# Nanobody variants against a bacterial arsenate reductase family protein

The target was a bacterial protein of the arsenate reductase family.

Target sequence: MVIIYGVPQCQKTRRTKTLLEEHGIEYKFVNVKKQPINREELKKIVDQLGLQNVLNSKGPTFRKLGLKERNLDEEELFKWLLKEQGMINRPLIKNGDRYWVGFDEQGILNFIK

Starting nanobody: EVQLVESGGGLVQAGGSLRLSCAASGFTVSRQRMDWYRQAPGKQRVVVASIGVGGFILYSNSVKGRFTISRDNAKNTVYLQMNSLKPEDTAVYYCAALMRDASTGVPRLYWGQGTQVTVSS

Predicted starting complex, target first:
Amino acid sequence: MVIIYGVPQCQKTRRTKTLLEEHGIEYKFVNVKKQPINREELKKIVDQLGLQNVLNSKGPTFRKLGLKERNLDEEELFKWLLKEQGMINRPLIKNGDRYWVGFDEQGILNFIK
Amino acid sequence: EVQLVESGGGLVQAGGSLRLSCAASGFTVSRQRMDWYRQAPGKQRVVVASIGVGGFILYSNSVKGRFTISRDNAKNTVYLQMNSLKPEDTAVYYCAALMRDASTGVPRLYWGQGTQVTVSS
């Protein structure tokens, strides 16, 4: 079962849904603002992908919170990511035990097949 | 400059073994998700093994139990030990790293040049 994590109004999320639908791939969508990823699963995601790939440090939430200026270590950044899951780079996709992050159409298709 | 250089490919008889190496420069292999992909003639490039930043390892079903991914952080190198090779393992094998594009902040794969593995029956 393929799961897309994100927020509904995100263009990259919508483009990812369209990509999977065009290829006949079934998926579920999880809105992380309504159903946040729990700590245990977010830790698995970060351990697999790397915090630097999962965390959107160029987005407005990261900037508004002033996180760059705080010189935080990875443990502290993870706690912020868990609290503010709108900072997760999109798309975040689960396929079985595997995770993918980033909008790269060929990369996404290679990941799911 | 990011570079991934694969080596260790070659011709081997079915049942044999090969060890592929992926020497990385311009980044630290322990800080990125590292993958081995392969592309058989006329087919799409598909992932066969991955090692995560935290050391989590995944294999495709077609190689489980026969292939082992590992990394040596001191040498900044990722390995693929391939045992019990079969003719269907014949492919160009690519090392890949999942890294953020500096200009966009969006993660994507960076690729090596590939190394040919040919398994004769």
């Amino acid at each position: 079962m393929v799961i897309i994590y994100g927020v509904p109004q995100c263009q990259k999320t919508r483009r990812t849904k369209t990509l999977l639908e065009e290829h006949g791939i079934e998926y579920k969508f999880v809105n992380v603002k309504k159903q946040p990823i729990n700590r245990e699963e977010l830790k698995k995601i970060v351990d697999q992908l790397g915090l630097q790939n999962v965390l959107n440090s160029k987005g407005p939430t990261f900037r508004k919170l002033g996180l760059k200026e705080r010189n935080l270590d990875e443990e502290e950044l993870f706690k912020w990511l868990l609290k503010e899951q709108g900072m997760i780079n999109r798309p975040l996709i689960k396929n079985g035990d595997r995770y993918w992050v980033g909008f790269d159409e060929q990369g996404i298709l290679n990941f799911i097949k | 400059e990011v570079q991934l250089v694969e080596s260790g490919g070659g011709l081997v008889q079915a049942g044999g073994s090969l060890r592929l190496s992926c020497a990385a420069s311009g980044f630290t292999v322990s800080r990125q998700r590292m993958d081995w992909y392969r592309q058989a003639p006329g087919k799409q490039r598909v992932v066969v093994a991955s090692i995560g930043v935290g050391g989590f390892i995944l294999y495709s079903n077609s190689v489980k139990g026969r292939f082992t991914i590992s990394r040596d952080n001191a040498k900044n190198t990722v390995y693929l030990q391939m045992n019990s090779l079969k003719p269907e393992d014949t492919a160009v094998y690519y090392c890949a790293a999942l890294m953020r594009d500096a200009s966009t902040g969006v993660p994507r794969l960076y690729w090596g040049q590939g190394t040919q593995v040919t398994v004769s029956s």

The site took in the target's largely helical D47–N53 stretch, the R98–V101 strand and the loop after it, along with residues such as K12, E74 and N89. The nanobody met it with all three binding loops, CDR1 to CDR3. Numbering is sequential along each chain and follows no antibody scheme.

All structures and binding outcomes here were computed, and none was measured. Each mutant was made from, and compared with, the best design up to that point, called the parent sequence.

1. Q32T shortened a CDR1 glutamine that hydrogen-bonded to target Q52. Once it was in the sequence, predicted affinity was lower. T32 had no stable contact, although binder R100 gained a bond to the backbone of target L55. Threonine was probably too short to replace the glutamine's bond.

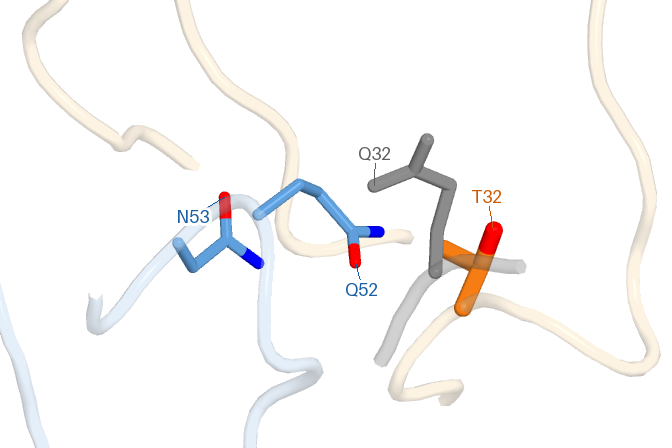
Q32T beside target Q52 and N53, with the old side chain gray, the new one orange and target residues blue. Only one of the repeated predictions is pictured each time, with dashes for its possible hydrogen bonds; the text follows the consensus of the predictions, so the two can differ.

2. R100H replaced a CDR3 arginine that lay against target Q52 and N53 and hydrogen-bonded to N53 and S57. The mutant's predicted affinity decreased. H100 touched target N53 and bonded to the V101 backbone, but the former bonds were gone, and binder V106 left target G102. Histidine likely lacked the reach of arginine.

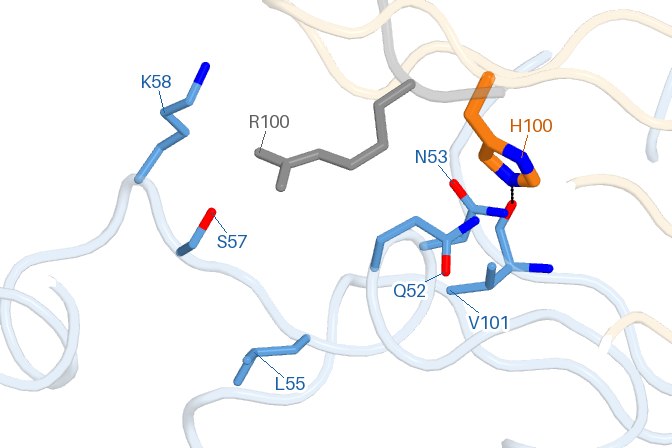
R100H with target Q52, N53, S57 and V101.

3. V106E put an acid in place of a CDR3 valine resting on target G102. Owing to this substitution, the modelled complex strengthened, and the mutant became the parent sequence. E106 formed a salt bridge with target K12 and a hydrogen bond to the F103 backbone, while binder R100 traded its bonds to target N53 and S57 for one to L55. Glutamate apparently engaged polar partners that valine could not.

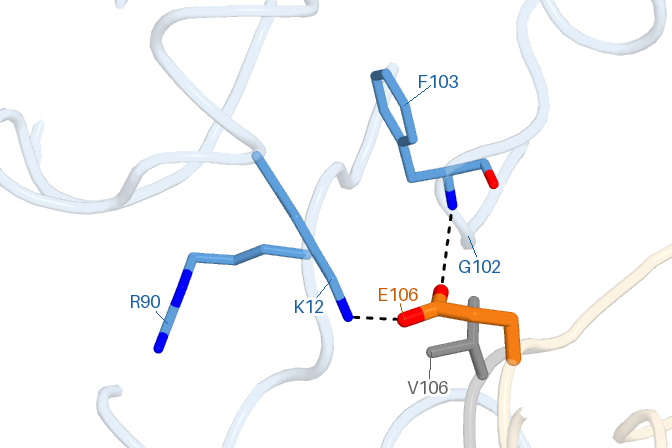
V106E with target K12, G102 and F103.

4. E106Q removed the charge from the glutamate that held target K12 and F103. With the amide in place, predicted affinity was far lower, and no reliable binding pose emerged. Loss of the salt bridge may have contributed, but the size of the drop went unexplained.

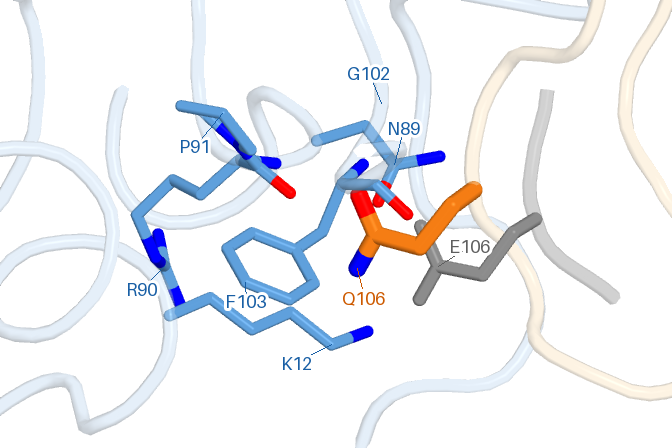
E106Q laid onto the parent's pose, near target K12, R90 and F103.

5. R31I replaced a CDR1 arginine that formed a salt bridge with target E74 and bonded through its backbone to target Q52. Computed affinity decreased. I31 kept the backbone bond, which needs no particular side chain, so the missing charge pair was a plausible cause.

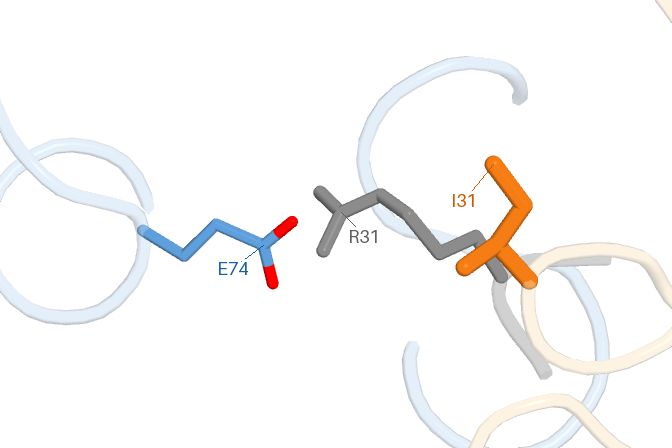
R31I beside target E74.

6. L98N changed a CDR3 leucine that leaned on target N53 and bonded to it through its backbone. The substitution greatly weakened the predicted complex, leaving no dependable pose to inspect. The leucine had touched target W100 in the starting design, so a polar amide may have been ill suited to a partly nonpolar patch.

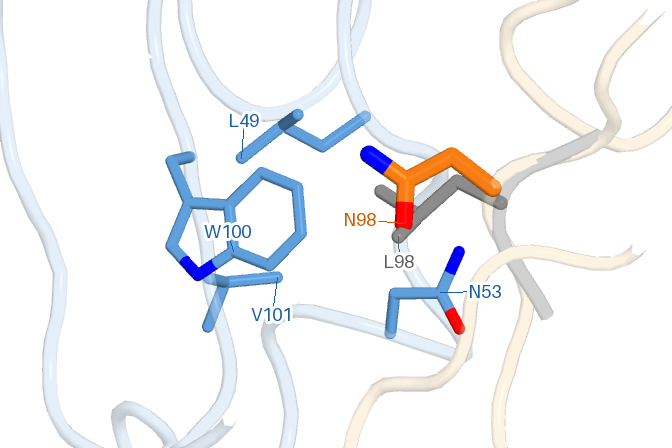
L98N laid onto the parent's pose, among target L49, N53, W100 and V101.

7. G54N and E106V were made together. G54 in CDR2 shared a backbone hydrogen bond with target D47, and E106 held target K12 and F103. Once both were substituted, predicted affinity was much lower. N54 kept its bond and also lay against D47, whereas V106 only grazed K12 and F103, and binder R100 lost its bond to target L55. Undoing V106E probably hurt, though the share of G54N could not be separated.

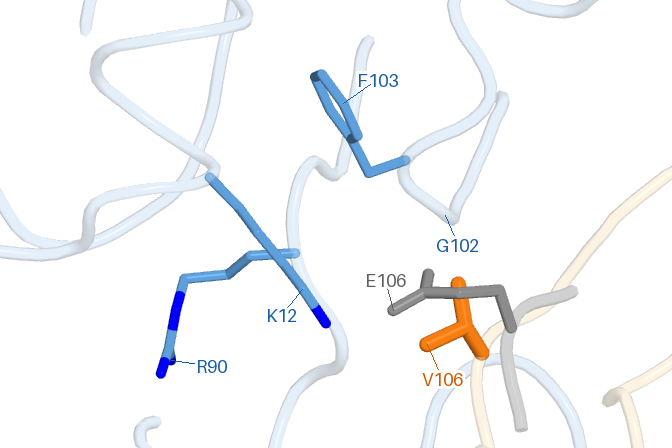
E106V with target K12, G102 and F103.

8. F56P exchanged a CDR2 phenylalanine lying against target Q48 for proline. Predicted affinity increased, and the substitution was carried forward. P56 contacted both D47 and Q48 of the target, and binder L58 now reached Q48 too. Proline's compact ring restricts the backbone and may have settled the loop against the helix.

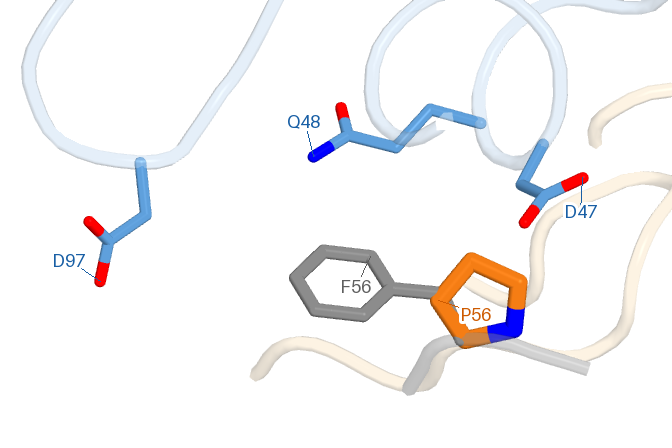
F56P with target D47, Q48 and D97.

9. E106N put a short, neutral amide where glutamate had paired with target K12 and bonded to the F103 backbone. The modelled complex stayed about as strong, and the parent sequence was kept. N106 hydrogen-bonded to K12, binder framework residue Q44 bonded to the backbone of target L109, and binder L58 left target Q48. A neutral bond to K12 could apparently suffice, so charge alone did not explain the E106Q result on the earlier parent.

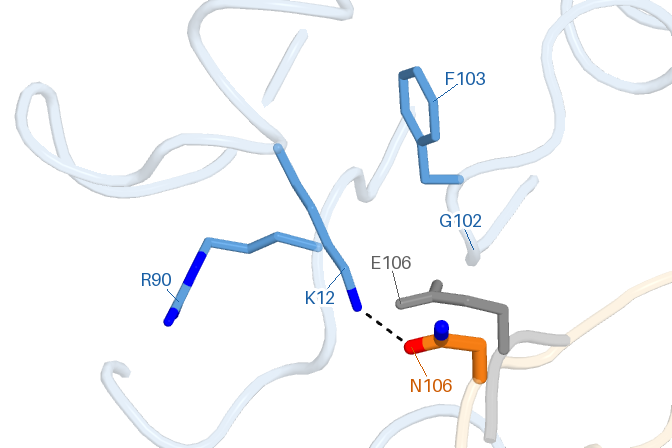
E106N with target K12, R90 and F103.

10. S50T added a methyl group to a CDR2 serine that hydrogen-bonded to target R98. With threonine in the sequence, expected affinity was essentially unchanged, and the substitution was not retained. T50 made the same bond, presumably because it kept the hydroxyl, and binder R100 gained one to the backbone of target N53.

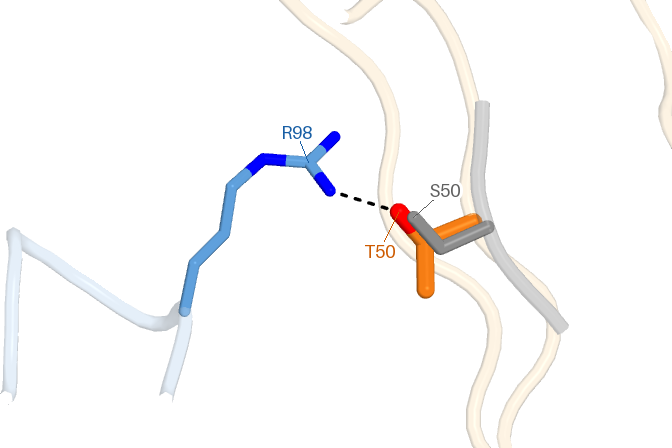
S50T beside target R98.

11. R31Y and V53Y placed tyrosines in CDR1 and CDR2. In this parent, R31 had only its backbone bond to target Q52, while V53 touched target G50 and shared a backbone bond with D47. The mutant's predicted affinity decreased. Y53 kept the valine's contacts and added target Q48, Q52 and E74, but Y31 scarcely reached Q52, and binder L58 lost Q48. The losses may have outweighed the additions, although neither substitution was tested alone.

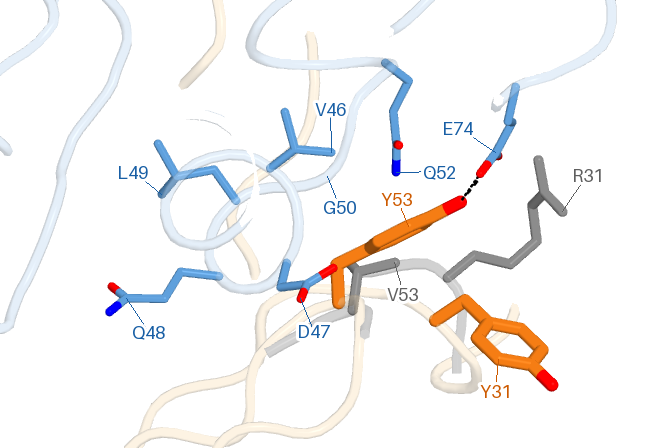
V53Y and R31Y with target D47, Q48, G50, Q52 and E74.

12. P56L replaced the proline seated against target D47 and Q48. As a result, the modelled complex weakened. L56 merely brushed Q48 and binder L58 lost it, though binder R100 gained a bond to the backbone of target N53. With both leucine and phenylalanine behind proline, shape or rigidity seemed to matter more here than hydrophobic bulk.

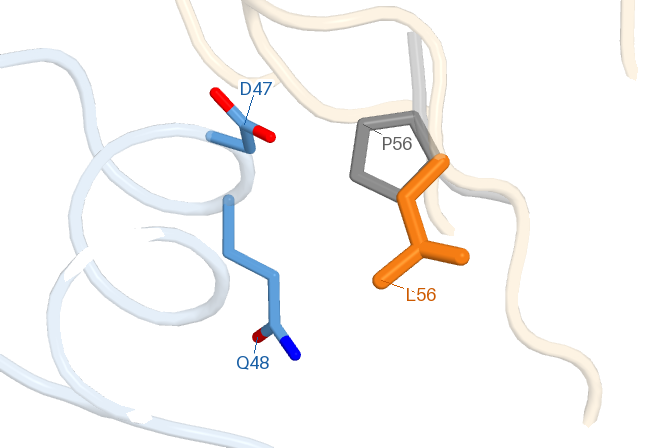
P56L with target D47 and Q48.

13. E106D shortened the acid that engaged target K12 and the F103 backbone. With aspartate in place, predicted affinity was about the same, so the parent sequence kept glutamate. D106 preserved the salt bridge but not the F103 bond. The backbone of binder L109 bonded to target D104, and binder L58 left target Q48. A polar link to K12, common to glutamate, aspartate and asparagine, looked like the important feature.

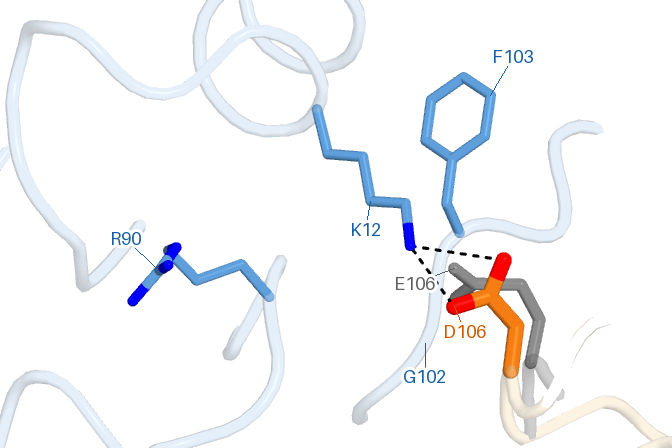
E106D with target K12, G102 and F103.

14. S50I and P107I replaced the CDR2 serine bonded to target R98 and a CDR3 proline lying on target N53, V101 and G102. Computed affinity increased, and both entered the parent sequence. I50 rested against R98, while I107 kept the proline's partners and added target N89. Binder R33 now hydrogen-bonded to target Q48 instead of leaning on it, and binder L109 bonded to target D104, while binder L58 and R100 lost their bonds to target R98 and L55. Fuller nonpolar packing was a likely reason, but neither isoleucine could be credited alone.

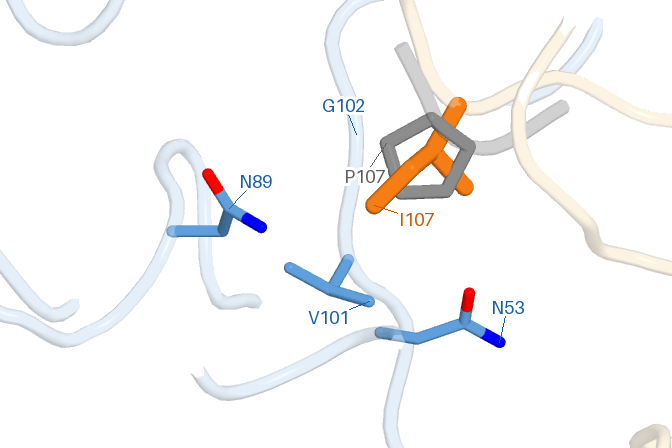
P107I with target N53, N89, V101 and G102.

15. G52H put a ring on a CDR2 glycine that lay at the edge of contact with target D47 and Q48. Owing to the histidine, the predicted complex weakened sharply, and the nanobody could not be placed with confidence. There was probably too little room for a side chain so near the helix.

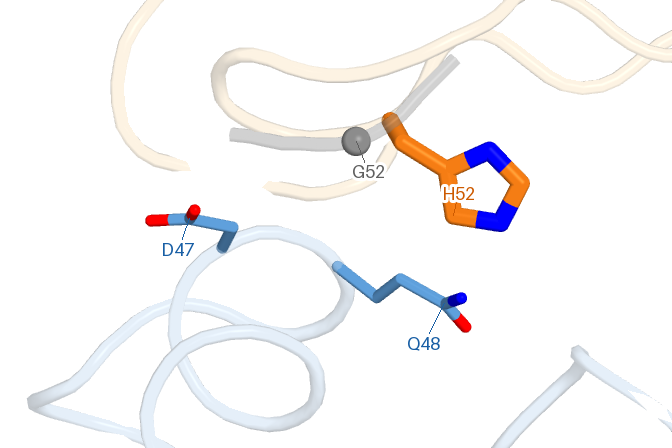
G52H with target D47 and Q48.

16. V53K and I107N altered the CDR2 valine at target D47 and G50 and the CDR3 isoleucine at target N53, N89, V101 and G102. Once both were in the sequence, predicted affinity was far lower, with no trustworthy pose. Making two packing residues charged or polar may have loosened both loops, but the separate effects were unknown.

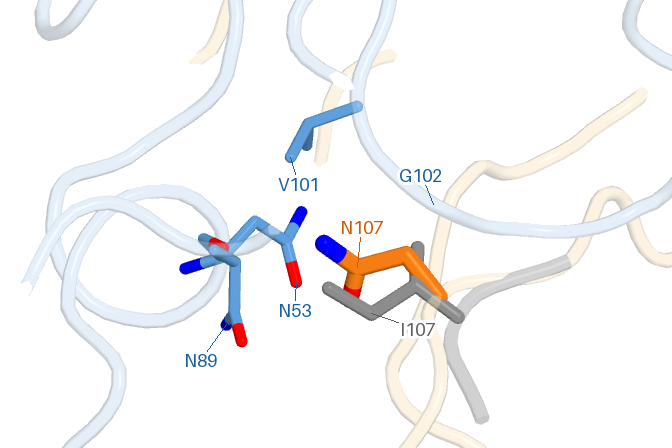
I107N laid onto the parent's pose, among target N53, N89, V101 and G102.

17. R33Q shortened a CDR1 arginine that touched target L49 and hydrogen-bonded to Q48 and the Y99 backbone. The mutant's modelled affinity decreased. Q33 held only Q48, which binder L58 no longer touched, although binder R31 regained its salt bridge with target E74. Arginine's length seemed necessary to span the helix and the strand.

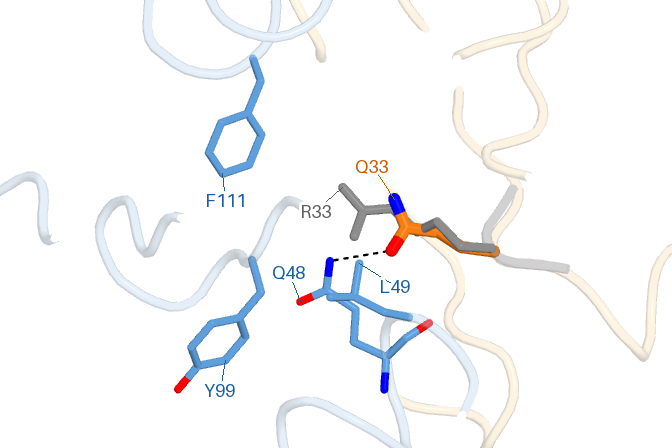
R33Q with target Q48, L49, Y99 and F111.

18. G52V added a branched side chain to the glycine skirting target D47 and Q48. This greatly weakened the predicted complex. V52 pressed against Q48, but binder V53 lost its backbone bond to target D47 and its contact with G50, and binder P56 came off D47. Valine apparently pushed CDR2 away from the helix, consistent with the crowding inferred for histidine.

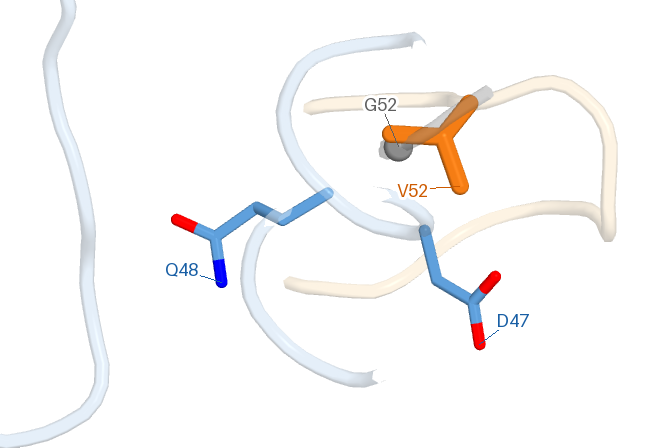
G52V with target D47 and Q48.

The best design was mutant 14, which carried S50I, F56P, V106E and P107I. It was predicted to bind far better than the starting nanobody, and its interface was modelled with confidence.

Final sequence: EVQLVESGGGLVQAGGSLRLSCAASGFTVSRQRMDWYRQAPGKQRVVVAIIGVGGPILYSNSVKGRFTISRDNAKNTVYLQMNSLKPEDTAVYYCAALMRDASTGEIRLYWGQGTQVTVSS

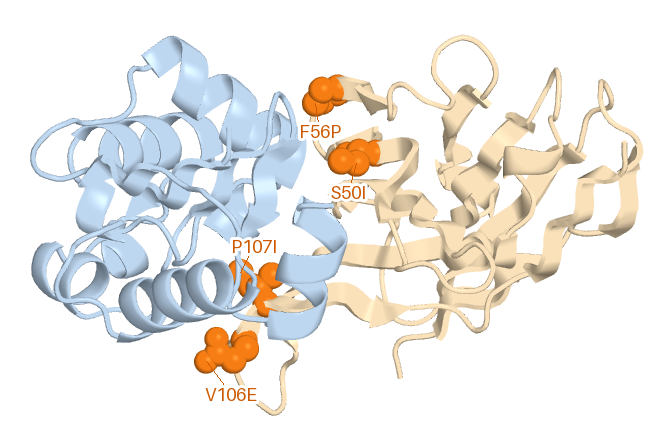
The whole final complex, with the target pale blue, the binder pale orange and side chains that differ from the start as orange spheres.

Against this target, the predictions favored a CDR2 fitted closely to the helix at D47 and Q48. In the binder, that meant glycine at 52, proline at 56, and backbone bonds from V53 and G54 to target D47. In CDR1 they favored long polar side chains: arginine at 31, glutamine at 32, and arginine at 33 to link target Q48 with Y99.

In CDR3 they favored leucine at 98 near target N53 and W100, arginine over histidine at 100, and a side chain at 106 that bonded to target K12, whether glutamate, aspartate or asparagine. Isoleucines at binder positions 50 and 107 were favored as a pair, one against target R98 and the other among N53, N89, V101 and G102.

The changes most strongly disfavored were histidine or valine at 52, asparagine at 98, glutamine at 106, and the pairs G54N with E106V and V53K with I107N. Added contacts did not by themselves raise predicted affinity, especially where neighboring backbone bonds were lost.